An aspartate in a loop of stage III sporulation protein AH from Terribacillus offers a negative charge beside a small nonpolar patch, with a glutamate-rich helix nearby. The binder is an antibody Fv. Structures and outcomes alike are computed, so every statement about binding is a prediction from a modelled interface.

Target: MFEIIETDILAEAYESLMERLCDVCDTFTFAVLPKKMMGQKQTLHTLLESLEPYLKKIEYTNGTRANLFQAHISVPNYYYHFNKESLRLIVDAADSLFYWQQPLLPEDISFLRKDKEYFTMNAHEGYAMLFAEDRYVLELGGTKWSRTN

Starting binder: VH: DVQLQESGPSLVKPSQTLSLTCSVTGDSVTSRIWSWIRKFPGNRLEYMGYVGGSGSTFYNPSLKSRISITRDTSKNQYYLDLNSVTTEDTATYYCANYKQPYWGQGTLVTVSA VL: DIVLTQSPATLSVTPGNSVSLSCRASQSVNDRLHWYQQKSHESPRLLIKYASELESGIPSRFSGSGSGTDFTLSINSVETEDFGMYFCQQRYNNNATFGGGTKLEIK

Predicted starting complex, target first:
């Protein structure tokens, strides 16, 4: 079961969403596409440096998510411990949910609880998905999600 | 480093539209939420509103019918338009990012006949 | 609307002494309360974010405390460069209102 939101979440609502995700998730992840595909500004590199202490692993996938017309591109996915310190870094890095795209930031920050997807997005297409049991939806209080499956 | 610079007229007549420009350097106008704030004579600050990277806006309800905040990504600028001004709109106008470590120097706009 | 009431309106202090400035919100803003300094002919400068987090580059003699509705900015051993206006701001909702300010002046 999942819920879909097709509206960006800005400003104080974004901060509240990140805080509540940190209450339930232990890991966040994002992808970094090659510079020649989407560009990469210094803000992205500075963020990666700041997050280095929280890095759990890097896993490579085929580049099917962000730029589907390009084949056979190996894309690193960075996984980080999600805690109060790394929470502050991702809150400070962006003013809205859909800002998580290159060149300024990594692609499509997503959140996991015990290795399961909990919250994902496609910032380029302007949507996000919550993969939670009904009790976890209530823990996102302050963020309005209205969707019927 | 991020720098913000206000520009526009220093004198506007009542009933006209006050139009200001904020030029952003060191960052993209699409990377943050950008605000307008004004300081009245007597040192009172008023939050006027913001524009986000997607073009989404918020306007202070006291100004909602008169205010417009827009941006131009090709020029890396964002703008304030305040319609139907009165002498009570005389203030120093600041551009700033939403989380506000970065402020412009401010520009005094006087509304006078 | 969330109203922020700052007190006192004016605070006179001899350099070297410590002071506390109050900001009270009309409803809870959790920790989303920020403090700014503004000197004559300058833009506001962020001092404290999220009630108690010292902004990078701000001297450690500044500190903030409180949550909910009652907040305090403290300046330990005031220096001559600290005189000016101090404002609190809440960012609990989109209308990020400011307090009326406290003027810190030399005695």
């Amino acid at each position: 079961m999942f819920e879909i939101i097709e509206t960006d979440i800005l400003a104080e609502a974004y901060e509240s969403l990140m805080e509540r995700l940190c209450d339930v998730c232990d890991t966040f992840t994002f992808a970094v596409l090659p510079k020649k595909m989407m560009g990469q500004k210094q803000t992205l590199h500075t963020l990666l440096e700041s997050l280095e202490p929280y890095l759990k692993k890097i896993e490579y996938t085929n580049g099917t998510r962000a730029n589907l017309f390009q084949a056979h591109i190996s894309v690193p996915n960075y996984y980080y411990h999600f805690n109060k310190e790394s929470l502050r870094l991702i809150v400070d890095a962006a003013d809205s949910l859909f800002y998580w795209q290159q060149p300024l930031l990594p692609e499509d920050i997503s959140f996991l609880r015990k290795d399961k997807e909990y919250f994902t997005m496609n910032a380029h297409e302007g949507y996000a998905m919550l993969f939670a049991e009904d009790r976890y939806v209530l823990e996102l209080g302050g963020t309005k999600w209205s969707r019927t499956n | 480093d991020v720098q913000l610079q206000e520009s526009g007229p220093s004198l506007v007549k009542p009933s006209q539209t006050l139009s200001l420009t904020c030029s952003v350097t060191g960052d993209s106008v699409t990377s943050r939420i950008w605000s307008w704030i004004r300081k009245f004579p007597g040192n009172r600050l008023e939050y006027m509103g913001y524009v986000g990277g997607s073009g989404s806006t918020f306007y202070n309800p006291s100004l909602k019918s008169r205010i417009s905040i827009t941006r131009d990504t090709s020029k890396n600028q964002y703008y304030l338009d305040l319609n139907s001004v009165t002498t009570e709109d005389t203030a120093t106008y600041y551009c700033a990012n939403y989380k506000q470590p970065y402020w412009g120097q401010g520009t005094l706009v006087t509304v006078s006949a | 609307d969330i109203v922020l009431t700052q007190s006192p309106a004016t605070l006179s202090v001899t350099p070297g002494n410590s002071v506390s400035l109050s900001c009270r919100a009309s409803q809870s803003v959790n920790d989303r309360l920020h403090w700014y300094q503004q000197k004559s002919h300058e833009s506001p400068r962020l001092l404290i974010k999220y009630a108690s987090e010292l902004e990078s580059g701000i001297p450690s003699r500044f500190s903030g405390s409180g949550s909910g509705t009652d907040f305090t900015l403290s300046i330990n051993s005031v220096e001559t460069e600290d005189f000016g206006m101090y404002f609190c701001q809440q960012r609990y909702n989109n209308n990020a209102t400011f307090g009326g300010g406290t003027k810190l002046e030399i005695k």

Numbering is sequential along each chain. Binder residues are marked VH or VL, and unmarked residues are the target's. Initially, VH Lys99 forms a salt bridge with that aspartate, Asp95, while VL faces Glu12, Glu15, Glu19 and Arg88. Each trial edits the working design, the best so far.

Once VH isoleucine 33 to aspartate, VH serine 56 to threonine and VL asparagine 93 to isoleucine are introduced, the binder becomes far weaker in prediction, with no reliable pose. In CDR-H1, VH Ile33 packs against Leu10, Ala11 and Asp95, whereas the other two positions only graze the target. A carboxylate between nonpolar groups and another acid is the likeliest problem.

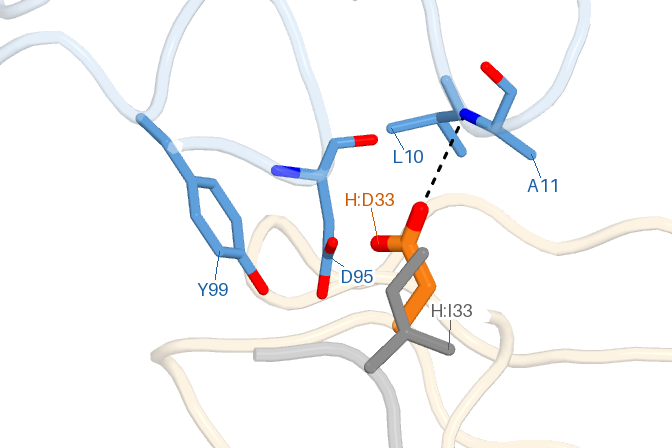
VH isoleucine 33 to aspartate near Leu10, Ala11 and Asp95, with the old side chain gray, the new orange and target residues blue. The close-ups each come from a single predicted structure, whose polar contacts are dashed; some don't hold up in repeat predictions, and the text doesn't count them.

VH tyrosine 50 to phenylalanine with VL arginine 32 to glutamate is expected to weaken the complex greatly. No dependable structure emerges. VL Arg32, in CDR-L1, pairs with Glu19 and hydrogen-bonds to Ser16 and the Glu12 backbone. Reversing its charge probably matters more than removing a hydroxyl from the ring against Ala11.

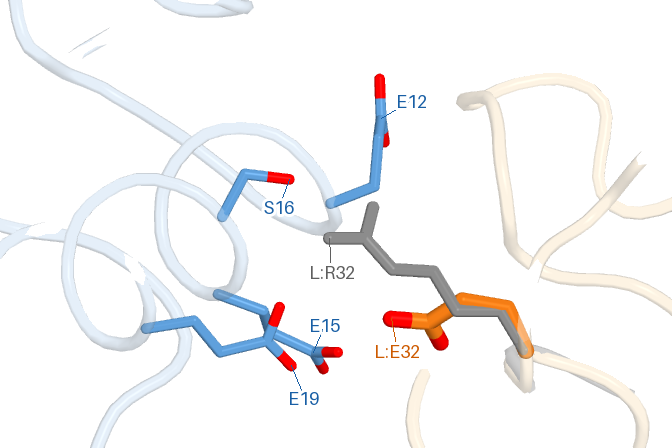
VL arginine 32 to glutamate, laid onto the earlier pose, near Glu12, Glu15, Ser16 and Glu19.

What VH tyrosine 50 to tryptophan, VL tyrosine 50 to proline and VL asparagine 93 to aspartate produce is weaker predicted binding. The tryptophan reaches Leu10 as well as Ala11, and the aspartate stays peripheral. The proline, in CDR-L2, still touches Arg88 but loses the tyrosine's packing and hydrogen bond with Glu15, a plausible cost.

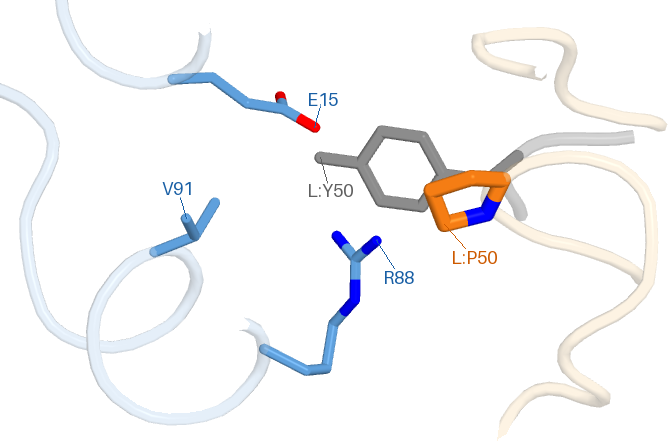
VL tyrosine 50 to proline near Glu15, Arg88 and Val91.

Introducing VH serine 31 to asparagine, VL asparagine 94 to aspartate and VL alanine 96 to serine raises predicted affinity, and this becomes the working design. Direct contacts explain little: VH Asn31 still rests on Leu104, VL Asp94 loosens its contact with Glu12, and VL Ser96 makes no lasting contact. A new salt bridge from VL Arg32 to Glu12 may contribute.

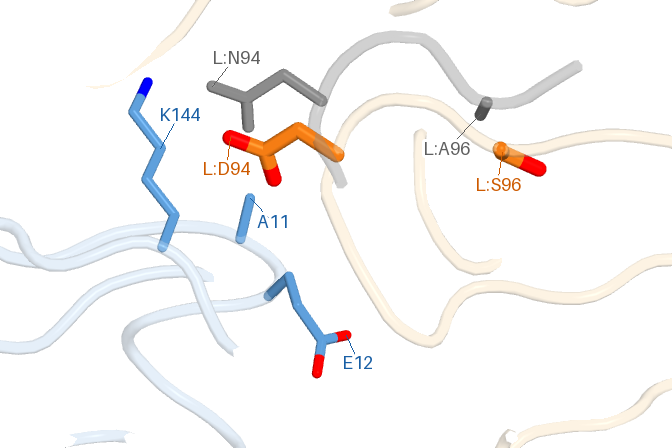
VL asparagine 94 to aspartate and alanine 96 to serine, with Ala11, Glu12 and Lys144.

With VL arginine 32 to glutamine and VL asparagine 93 to aspartate, the modelled binder becomes much weaker and finds no convincing pose. VL Arg32 pairs with Glu12, Glu15 and Glu19 in the working design. Glutamine can donate hydrogen bonds but cannot offset those charges, and the added aspartate may compound the imbalance.

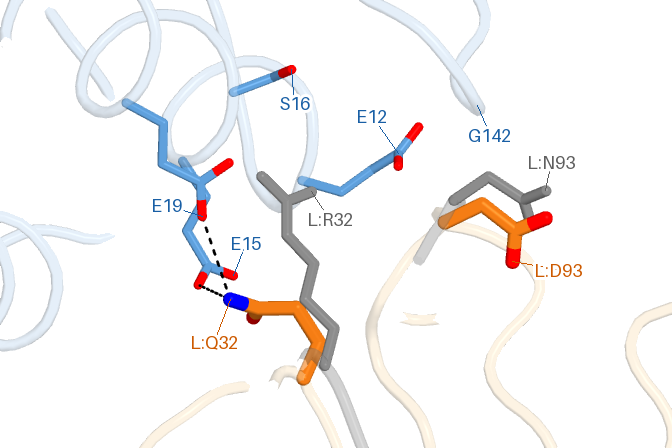
VL arginine 32 to glutamine and asparagine 93 to aspartate near Glu12, Glu15 and Glu19.

VH isoleucine 33 to valine, VH serine 56 to valine and VL arginine 32 to lysine are expected to leave the complex about as strong, so the working design stays. Both valines touch Leu10, though VH Val33 lets go of Ala11. The lysine loses Glu12 and Ser16 but keeps the bridges to Glu15 and Glu19, suggesting that positive charge matters more than arginine's shape.

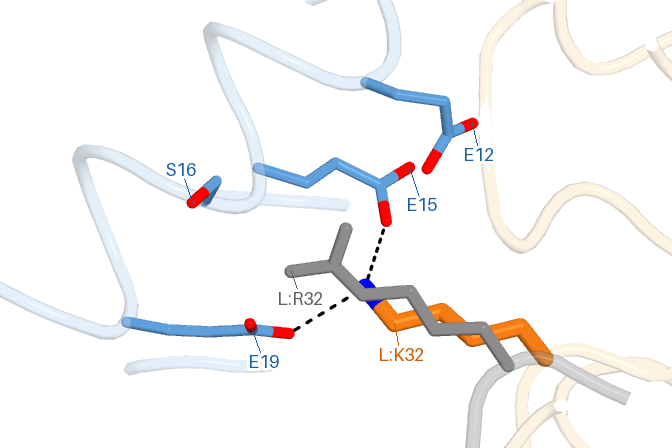
VL arginine 32 to lysine near Glu12, Glu15, Ser16 and Glu19.

VH glycine 52 to leucine, VL aspartate 31 to isoleucine and VL tyrosine 92 to glutamine produce far weaker predicted binding, without a trustworthy pose. VH Gly52, in CDR-H2, skims Leu10 and Tyr99, where leucine may not fit. VL Asp31 has a salt bridge with Arg88 that isoleucine cannot make, while VL Tyr92 only brushes Glu12.

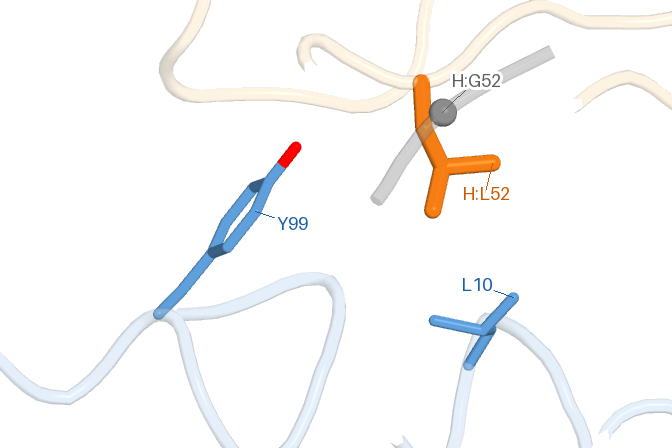
VH glycine 52 to leucine near Leu10 and Tyr99.

Introducing VH asparagine 31 to aspartate, VH tyrosine 50 to histidine and VL tyrosine 50 to lysine lowers computed affinity. The aspartate pairs with Lys41 and the lysine with Glu15, but the histidine gives up Ala11 and the pose shifts. Bridges from VL Asp31 to Arg88 and framework VL Lys49 to Asp92 disappear. The new ion pairs apparently fail to repay these losses.

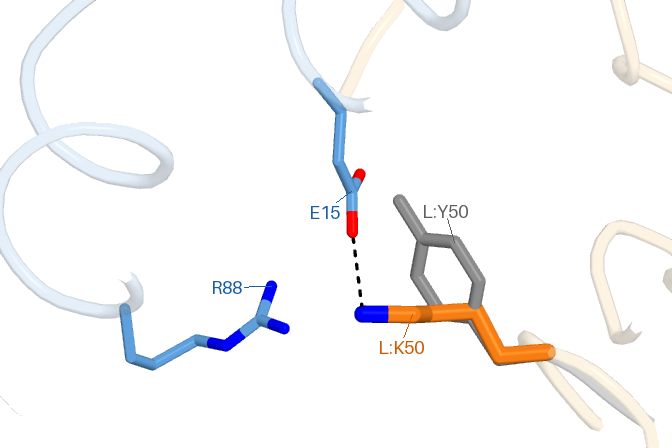
VL tyrosine 50 to lysine near Glu15 and Arg88, with the old binder laid onto the new pose.

Once VH isoleucine 33 to valine and VL aspartate 94 to asparagine are introduced, the binder becomes tighter in prediction, and both edits carry forward. Valine preserves the isoleucine's contacts. The restored asparagine packs against Glu12, perhaps because repulsion is relieved. VH Tyr50 and VH Ser54 gain hydrogen bonds to Glu12 and Asp8, respectively, while VL Arg32 trades its Glu12 bridge for a backbone hydrogen bond.

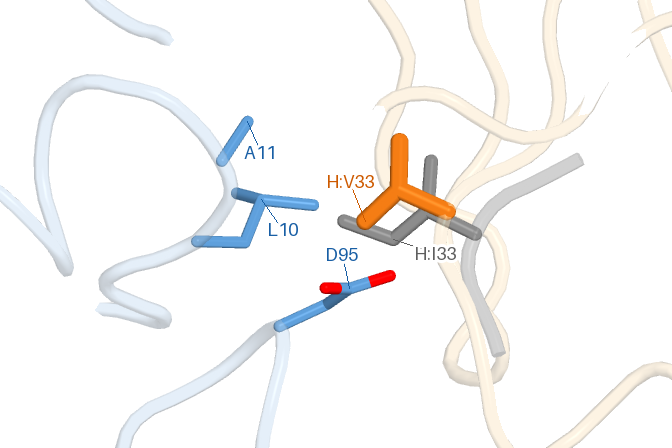
VH isoleucine 33 to valine near Leu10, Ala11 and Asp95.

VH proline 101 to threonine, with VL arginine 32 to lysine, tyrosine 92 to lysine and asparagine 93 to aspartate, is expected to strengthen the complex. All four enter the working design. VL Lys32 bridges both Glu15 and Glu19, where arginine most recently bridged only Glu19. VL Lys92 and VL Asp93 just brush Glu12, and VH Thr101 has no stable contact. Since VH Val33 loses Ala11 and VH Tyr50 its Glu12 bond, contacts only partly explain the gain.

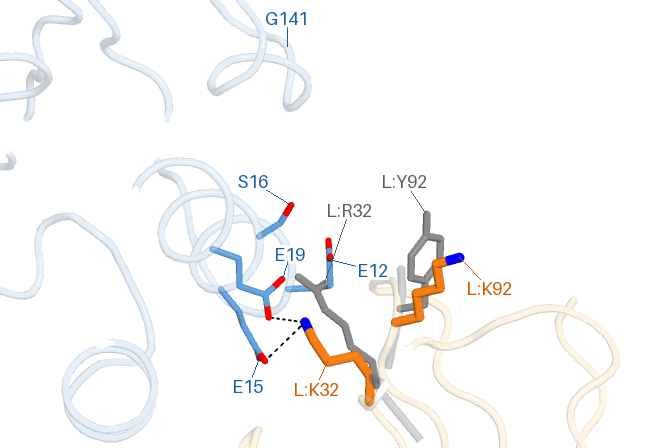
VL arginine 32 to lysine and tyrosine 92 to lysine near Glu12, Glu15 and Glu19.

What VH arginine 32 to tryptophan and VH glycine 53 to valine produce is weaker modelled binding. The tryptophan packs against Ala93, Ala94, Asp95 and Tyr99, but both positions lose their backbone hydrogen bonds to Tyr99. VH Ser54 and VH Ser56 also release Asp8, suggesting that the added bulk displaces CDR-H2.

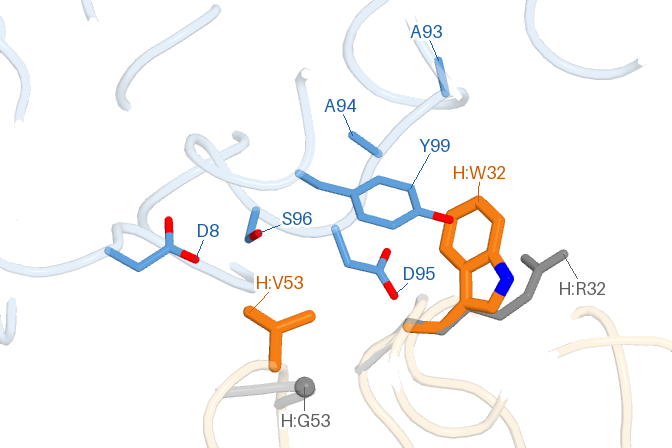
VH arginine 32 to tryptophan and glycine 53 to valine near Asp8, Asp95 and Tyr99.

Introducing VH serine 56 to glycine, with VL tyrosine 50 to phenylalanine, glutamate 53 to alanine and aspartate 93 to asparagine, lowers predicted affinity. Glycine loses the hydrogen bond to Asp8, phenylalanine loses Glu15, and alanine loses a salt bridge with Arg88. The asparagine remains marginal. VL Lys32 also stops bridging Glu15, so the cost probably spreads across several polar contacts.

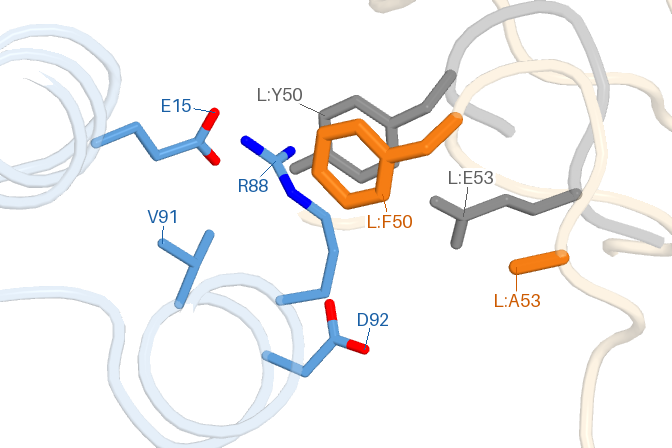
VL tyrosine 50 to phenylalanine and glutamate 53 to alanine near Glu15, Arg88 and Asp92.

With VH tyrosine 50 to threonine and VH lysine 99 to glutamate, the modelled binder becomes weaker and adopts a different pose. Threonine keeps Leu10 but not Ala11. VH Lys99, in CDR-H3, pairs with Asp95, packs against Asp92 and hydrogen-bonds to the backbones of Val91 and Ala94. Glutamate keeps none of this, as expected of an acid among electron-rich oxygens.

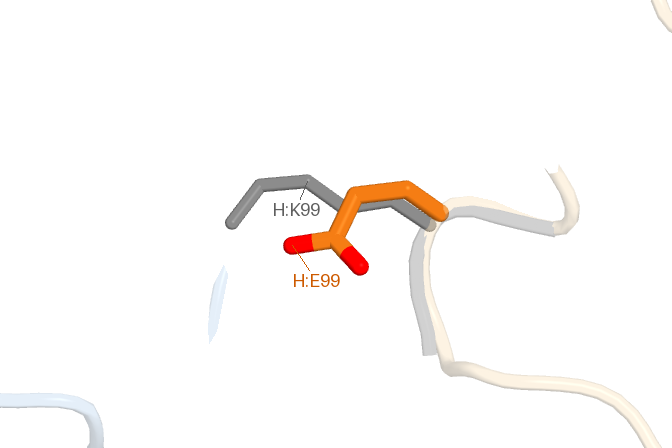
VH lysine 99 to glutamate, with the old binder laid onto the new pose and no target residue close enough to draw.

VH threonine 30 to valine, valine 33 to alanine, glycine 52 to serine and tyrosine 98 to phenylalanine are expected to weaken the complex sharply, leaving no credible pose. Alanine offers Leu10 less surface, and phenylalanine lacks the hydroxyl that probably bonds to the Glu12 backbone. VH Thr30 and VH Gly52 only skim Tyr99, though serine could crowd the loop. No single cause can be isolated.

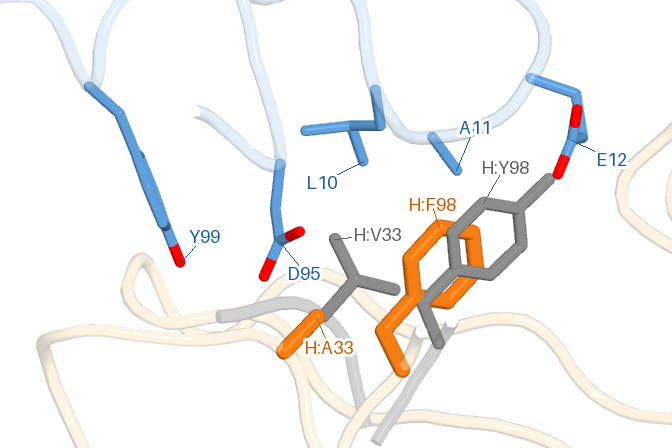
VH tyrosine 98 to phenylalanine and valine 33 to alanine near Leu10, Ala11, Glu12 and Asp95.

The best design overall is predicted to bind far better than the start, through a confidently modelled interface. It carries VH Asn31, Val33 and Thr101, and VL Lys32, Lys92, Asp93 and Ser96.

Final binder: VH: DVQLQESGPSLVKPSQTLSLTCSVTGDSVTNRVWSWIRKFPGNRLEYMGYVGGSGSTFYNPSLKSRISITRDTSKNQYYLDLNSVTTEDTATYYCANYKQTYWGQGTLVTVSA VL: DIVLTQSPATLSVTPGNSVSLSCRASQSVNDKLHWYQQKSHESPRLLIKYASELESGIPSRFSGSGSGTDFTLSINSVETEDFGMYFCQQRKDNNSTFGGGTKLEIK

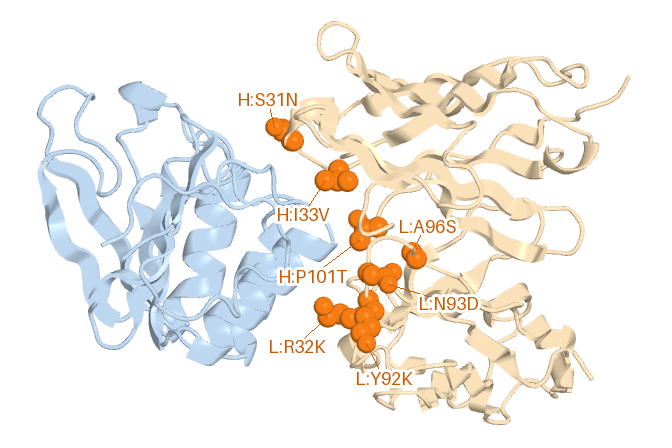
The final complex, target pale blue and binder pale orange, with side chains that differ from the start as orange spheres.

Although no edit is tested alone, the predictions favor two positive anchors: VH Lys99 at Asp95, and lysine or arginine at VL 32 facing Glu15 and Glu19. Around Leu10 and Ala11, they favor valine or isoleucine at VH 33 and tyrosines at VH 50 and 98. VL Tyr50 spans Glu15 and Arg88, supported by VL Asp31 and VL Glu53 at Arg88 and VL Lys49 at Asp92. CDR-H2 appears to need glycines at VH 52 and 53 near Tyr99, with serines at VH 54 and 56 for Asp8. The predictions argue against removing either positive anchor, placing an acid at VH 33, crowding CDR-H2 or stripping the hydroxyls that bond to the target.